Designing a minibinder against a Frankia TipAS domain

A tyrosine, perched on a short loop between two helices, was the landmark of this binding site. It belonged to our target, a TipAS antibiotic-recognition domain-containing protein from Frankia, and facing it was a helical minibinder of 81 residues. Every structure and binding outcome here was computed, and none was measured.

Target sequence: MSPTDLFAHHPDLIDVGSRYPLARAAMTLQERINAEGAGRFDPTRSPAEQREAWQRALGMCQARDTIPDVFEGRPQALADGLLALRAKADDPTLLDDERQDFDWQSDGYADALLTFDAAVRPLLGSTATSTEEAR

Starting binder: MEERIDELFAKVYFLALSYARSGSDEYRERMEKALEELKKEASPEELKALRSLFRRMKRDSDEHGFLYWPEEIVEEFEELS

Structure prediction before any mutation:
Amino acid sequence: MSPTDLFAHHPDLIDVGSRYPLARAAMTLQERINAEGAGRFDPTRSPAEQREAWQRALGMCQARDTIPDVFEGRPQALADGLLALRAKADDPTLLDDERQDFDWQSDGYADALLTFDAAVRPLLGSTATSTEEAR
Amino acid sequence: MEERIDELFAKVYFLALSYARSGSDEYRERMEKALEELKKEASPEELKALRSLFRRMKRDSDEHGFLYWPEEIVEEFEELS
């Protein structure tokens, strides 16, 4: 038996994500969030660009926070979260910088949902579930 | 059965992340409930595979510096199988 054969059968070296598509999609989402949030500490970015990356990552976290509600039978929570961020981004009682932050958060929220959906679709998909419609 | 284990692990993982970010007891309580179900229903082989997934994610989080896992959560995941 070759060393390569041993690695082929080792659980740590097998793509466990193919057996657990939701768990793998969750990891993919968090990897994307981590990469976005790292932009806060990127010394090649301006302070405004660093703030944008951070606010987008916070919005992504809020979408992530909402996904367990779907598993628990509350799918409307996804839309409610996005609408709440849009409402704050348009709130005339907030400062301009605050509205900008919520606008970035709302963009991050939407991007996180698209990232998760894209990671899940190839693993769960049939062409009939296309998909623009809620299930 | 595998679909339920998949959903349970995803739920535990998401709630643990929400707890790590916010410190909210509500997320921790929901996470612990799902984790107890996962431990009862998953095989030792499945728990080992899921621990490996957690270790990969923790390494990615540590490298980016955006999210740090509370030590008590790390201990719970390391104790899987």

Each mutant was built on the best design so far, which I will call the baseline.

1. E46D with L53M seemed, in the prediction, to help binding. Both sat on binder helix 3. The shorter aspartate kept the hydrogen bond to the target's landmark Y20, settled against that residue and formed a salt bridge with target R19. The flexible methionine kept target V16 and M27 and also reached A23. Elsewhere, binder K11 paired with target E72. Neither mutation could be credited alone, and both entered the baseline.

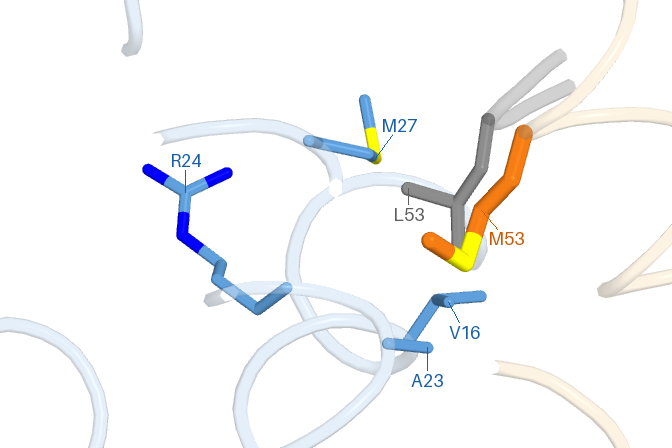
L53M beside target V16, A23, R24 and M27, with the old side chain gray, the new one orange and target residues blue. The close-ups each come from a single predicted structure, whose polar contacts are dashed; the discussion ignores those that don't recur across predictions.

2. Next came D6E with A49M, and predicted binding was greatly diminished. On binder helix 1, D6 had hydrogen-bonded to the backbone of target L22 and A23, at the start of a helix, where a carboxylate can cap exposed amides. Glutamate kept only the L22 bond, perhaps because it was too long. M49, on binder helix 3, pressed closer to target V16 and Y20, but binder I5 lost Y20.

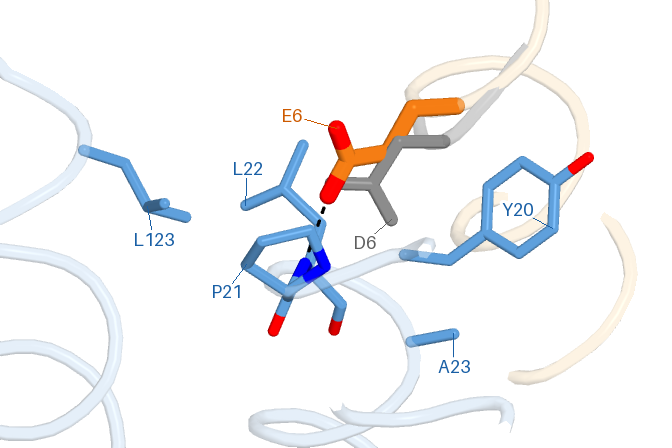
D6E beside target Y20, P21, L22 and A23.

3. The modelled effect of E7K with F14Y on binding was detrimental. On binder helix 1, E7 had rested on target F71, which lysine only grazed. Binder F14 had filled a pocket lined by target A26, L29, R64, I67, P68, F71 and F116, and tyrosine lost L29 and F116. Its hydroxyl may have suited that largely nonpolar pocket poorly, though either mutation could have been responsible.

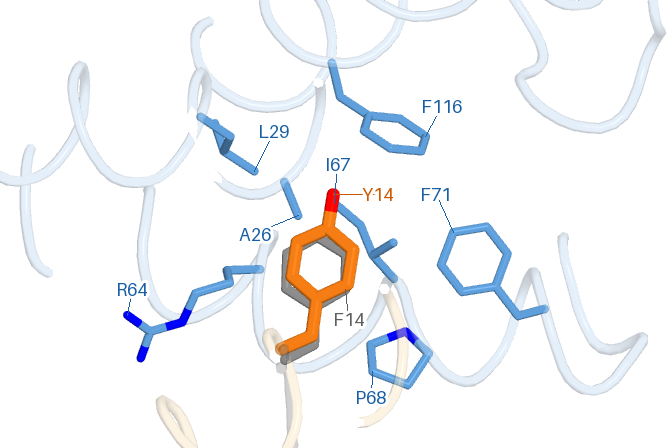
F14Y among target A26, L29, I67, F71 and F116.

4. E2Y with D6E probably impaired binding severely, according to the model. Binder E2, on helix 1, had no steady partner, whereas tyrosine reached target L22 and L124. Binder E6, however, again lacked the backbone bond to target A23, and the added nonpolar contact did not rescue the pair.

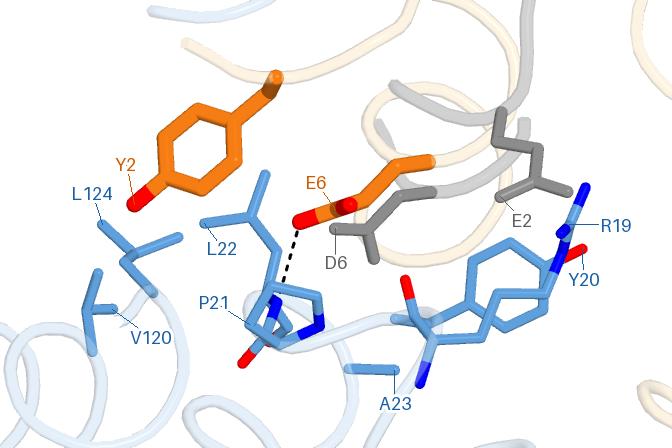
D6E and E2Y with target Y20, L22, A23 and L124.

5. Against the baseline, the E2Q and D6E mutant ranked far lower for predicted binding. Glutamine merely brushed target R19, which gained a salt bridge from binder E45, and the bond to target A23 was missing once more. Since D6E had fared badly with three different companions, it was the likely culprit.

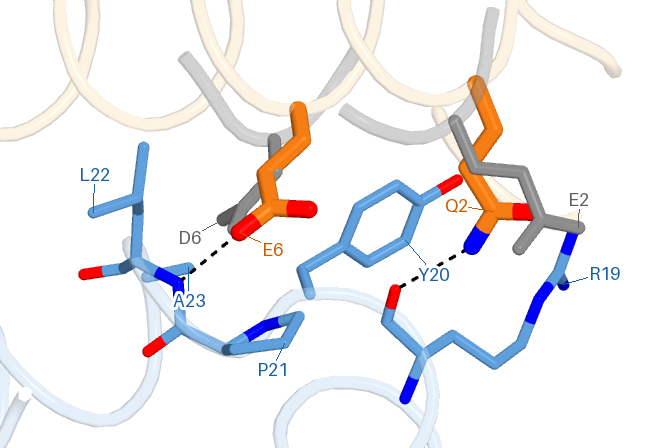
D6E and E2Q with target R19, Y20, L22 and A23.

6. S18K with R21I appeared to hurt computed binding badly. On binder helix 1, S18 had hydrogen-bonded to target D65, while R21 had only skimmed target R64. Lysine near an aspartate might sound attractive, but it needs much more room than serine. The mutant could not be placed reliably on the target, so crowding remained a guess.

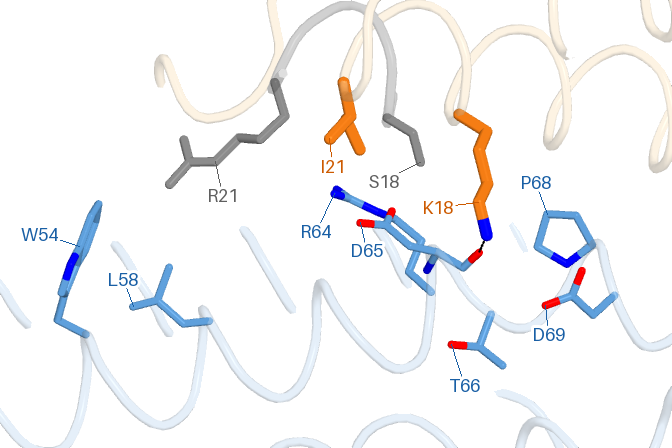
S18K and R21I near target W54, L58, R64 and D65.

7. With R30V and D46P, predicted binding was sharply reduced. R30, on binder helix 2, had formed salt bridges with target D69 and E72, and binder D46 had held target R19 and Y20. No trustworthy arrangement of the complex emerged. Losing both charges could have explained this, as could proline's tendency to disturb a helix.

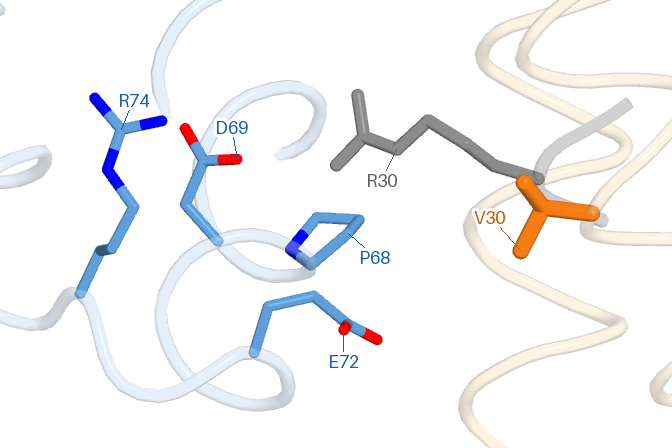
R30V facing target P68, D69, E72 and R74.

8. The computed effect of D46F with D60K on binding was unfavorable. On binder helix 3, phenylalanine lay against target V16 and Y20 but gave up the salt bridge to R19 and the hydrogen bond to Y20. Lysine removed a like-charge pairing with target E31, yet hardly engaged it. Apparently these gains did not repay the lost polar contacts.

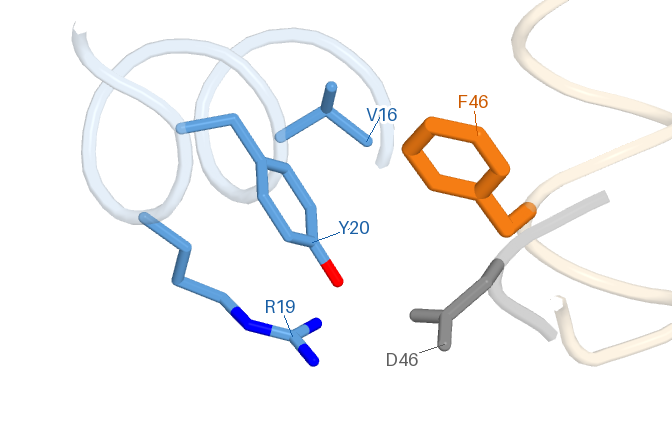
D46F beside target V16, R19 and Y20.

9. L17F with S18T was expected to impair binding greatly. On binder helix 1, phenylalanine touched target Q30 and R64 just as leucine had, and threonine kept serine's hydrogen bond to target D65 while fitting closer against it. Both side chains were bulkier, but the contacts did not explain the drop.

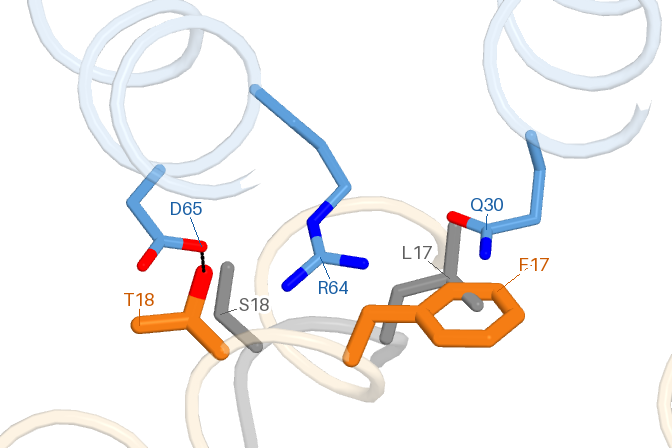
L17F and S18T with target Q30, R64 and D65.

10. Compared with the baseline, the A10L and F14K mutant ranked far lower for modelled binding. On binder helix 1, A10 had nestled against target L22 and F71, next to binder F14 in its pocket. The mutant's placement was too uncertain to read contacts from. Burying a charge in place of an aromatic ring would be costly, and leucine may have been too large for the alanine's space.

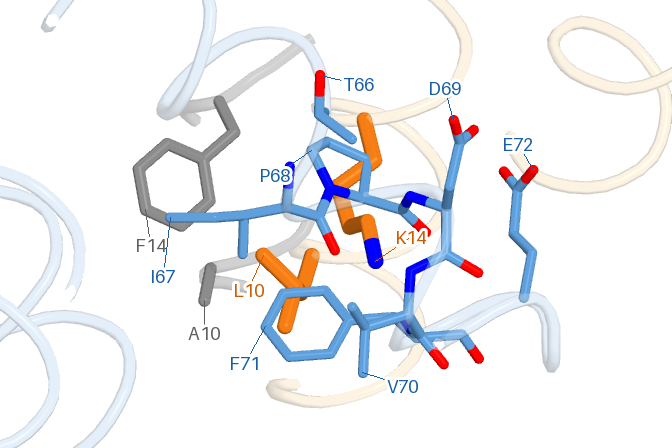
F14K and A10L, laid onto the earlier design's pose, near target I67, P68, F71 and E72.

11. L17Q with M57S seemed to help predicted binding. Glutamine, on binder helix 1, kept leucine's contacts with target Q30 and R64, and serine, on helix 3, still touched target M27. Meanwhile binder F9 gained target M27, and binder A49 gained target V16. Glutamine may have suited its polar neighbors, or the small serine may have let the surfaces close up. Both mutations were carried forward.

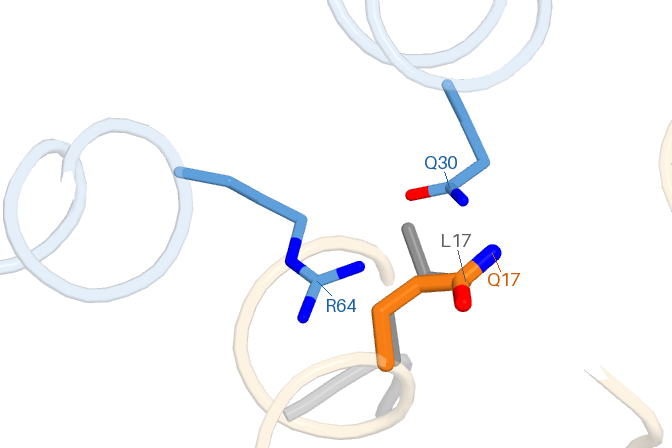
L17Q beside target Q30 and R64.

12. When A10I and L15F were examined, modelled binding was much diminished. On binder helix 1, isoleucine added target A26 and F116 to alanine's partners, while phenylalanine stayed on target P68 as leucine had. But binder F14 lost target L29, suggesting that a larger neighbor had nudged the ring from its seat.

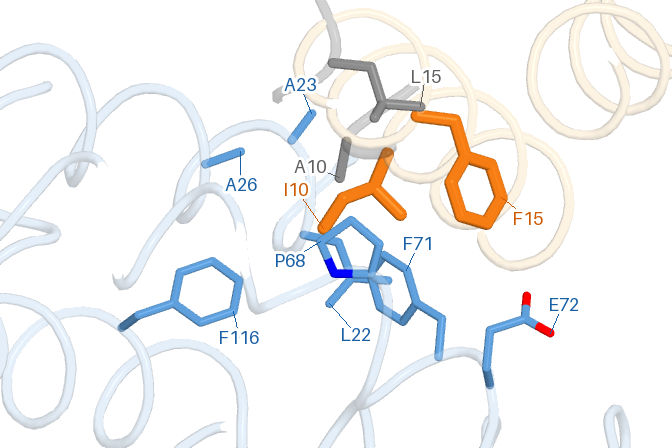
A10I and L15F among target L22, A26, P68, F71 and F116.

13. The predicted effect of R30E with S57L on binding was strongly detrimental. The charge reversal on binder helix 2 erased the salt bridges to target D69 and E72 and left an acid beside E72, a plausible source of repulsion. Leucine, on helix 3, reached target Q30 as well as M27, but binder E7 and A10 both came away from target F71.

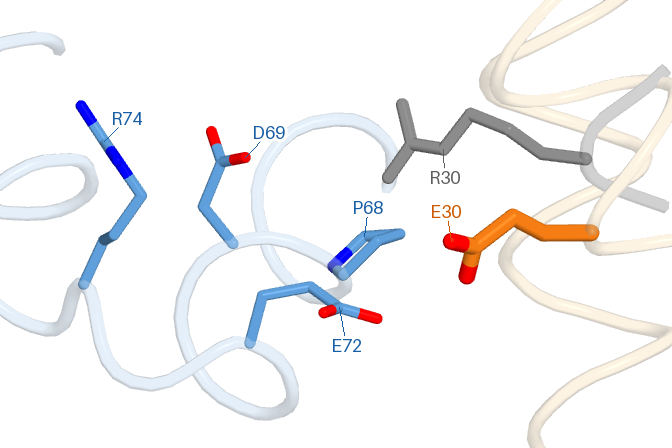
R30E facing target D69, E72 and R74.

14. D6M with A49Y probably weakened binding a great deal, as computed. Methionine, on binder helix 1, stayed against target P21 and L22 but lost Y20 and both backbone hydrogen bonds, again pointing to the helix cap. Tyrosine, on helix 3, touched only target V16, as alanine already had.

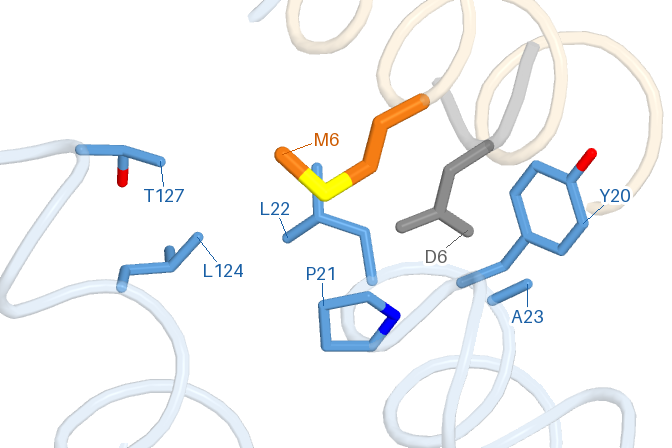
D6M beside target Y20, P21, L22 and A23.

15. Set against the baseline, the R30K and H64L mutant ranked far lower for predicted binding. Lysine, on binder helix 2, kept the salt bridge to target E72 but lost D69. Leucine, on helix 3, took over histidine's contact with target N34, while binder D60 lost its hydrogen bond there. Arginine's broad head may have been needed to span both acids, though R30K was never tested alone.

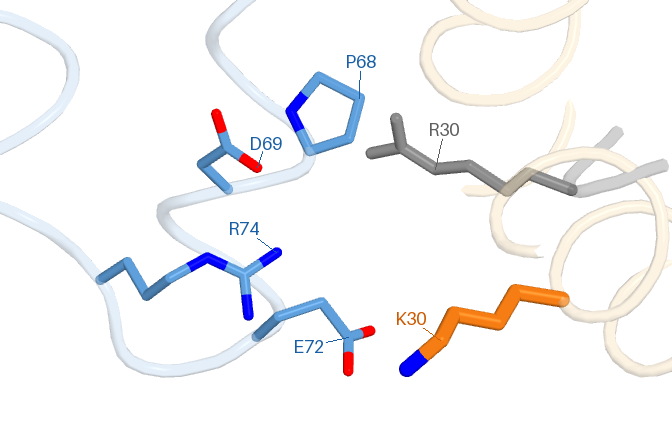
R30K facing target D69, E72 and R74.

16. D6W with S61Q looked very damaging to modelled binding. Binder D6 had bonded to the target backbone, and S61, on binder helix 3, to target N34. The prediction settled on no dependable binding position. Tryptophan has no carboxylate to cap a helix, which fitted the earlier results at position 6, although the longer glutamine may also have contributed.

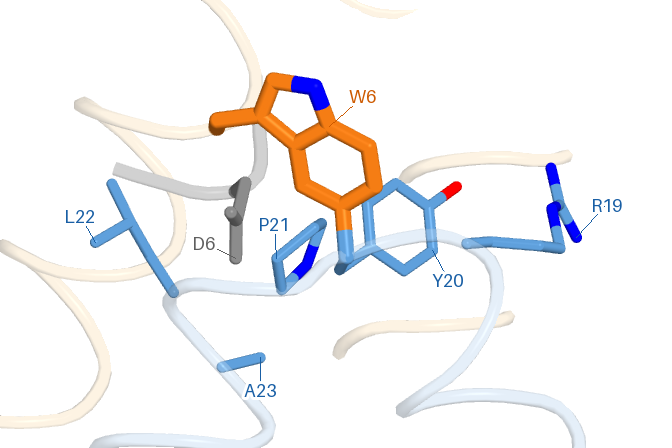
D6W near target R19, Y20, P21, L22 and A23.

17. With Y27F and M53L, predicted binding was diminished. On binder helix 2, phenylalanine leaned on target D65, which tyrosine had scarcely reached. On helix 3, the return to leucine kept target V16 and M27 and gained F7, but gave up A23 and R24. This agreed with the first mutant in hinting that methionine fitted better, though neither comparison isolated it.

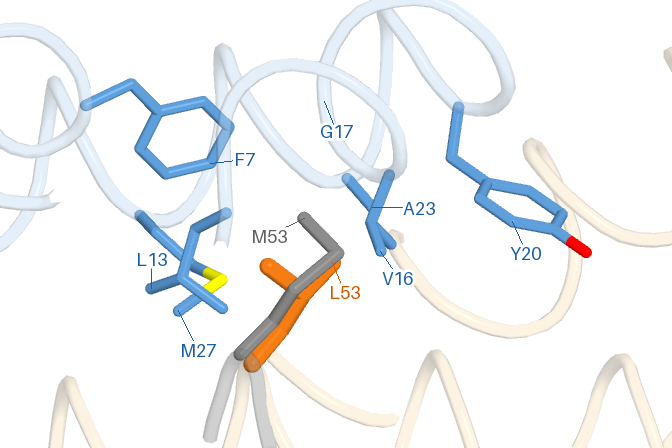
M53L among target F7, V16, A23 and M27.

The best design overall was mutant 11, carrying L17Q, E46D, L53M and M57S. It ranked far above the start for predicted binding, and its interface was modelled with confidence.

Final binder: MEERIDELFAKVYFLAQSYARSGSDEYRERMEKALEELKKEASPEDLKALRSMFRRSKRDSDEHGFLYWPEEIVEEFEELS

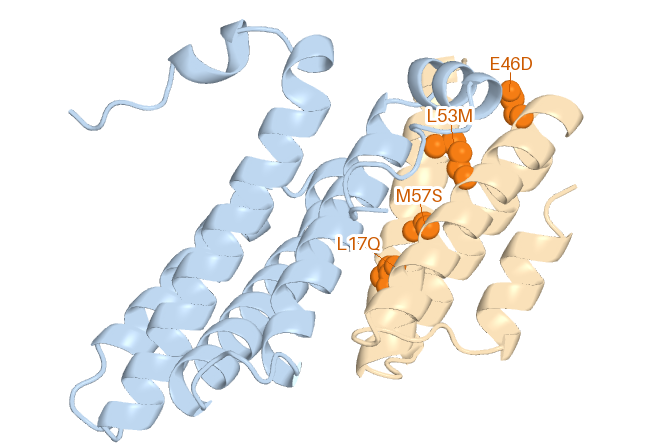
The final complex, with the target pale blue, the binder pale orange and the side chains that differ from the start as orange spheres.

So what did this target want from a binder? On helix 1, the predictions favored aspartate at 6 for the backbone of target L22 and A23, a small alanine at 10, phenylalanine at 14 for the nonpolar pocket, and serine at 18 for target D65. On helix 2, they favored arginine at 30, spanning target D69 and E72. The gains came in pairs: aspartate at 46 by target R19 and Y20 with a flexible methionine at 53, and polar glutamine at 17 with a small serine at 57.

With the caution that no mutation was tried alone, the predictions argued against lengthening or replacing binder D6, putting a polar group at 14, adding bulk around 10, 15 and 18, and removing the charges at 30 and 46. Even mutants with conservative swaps, such as D6E or R30K, fared poorly, suggesting that a side chain's reach and shape mattered along with its charge.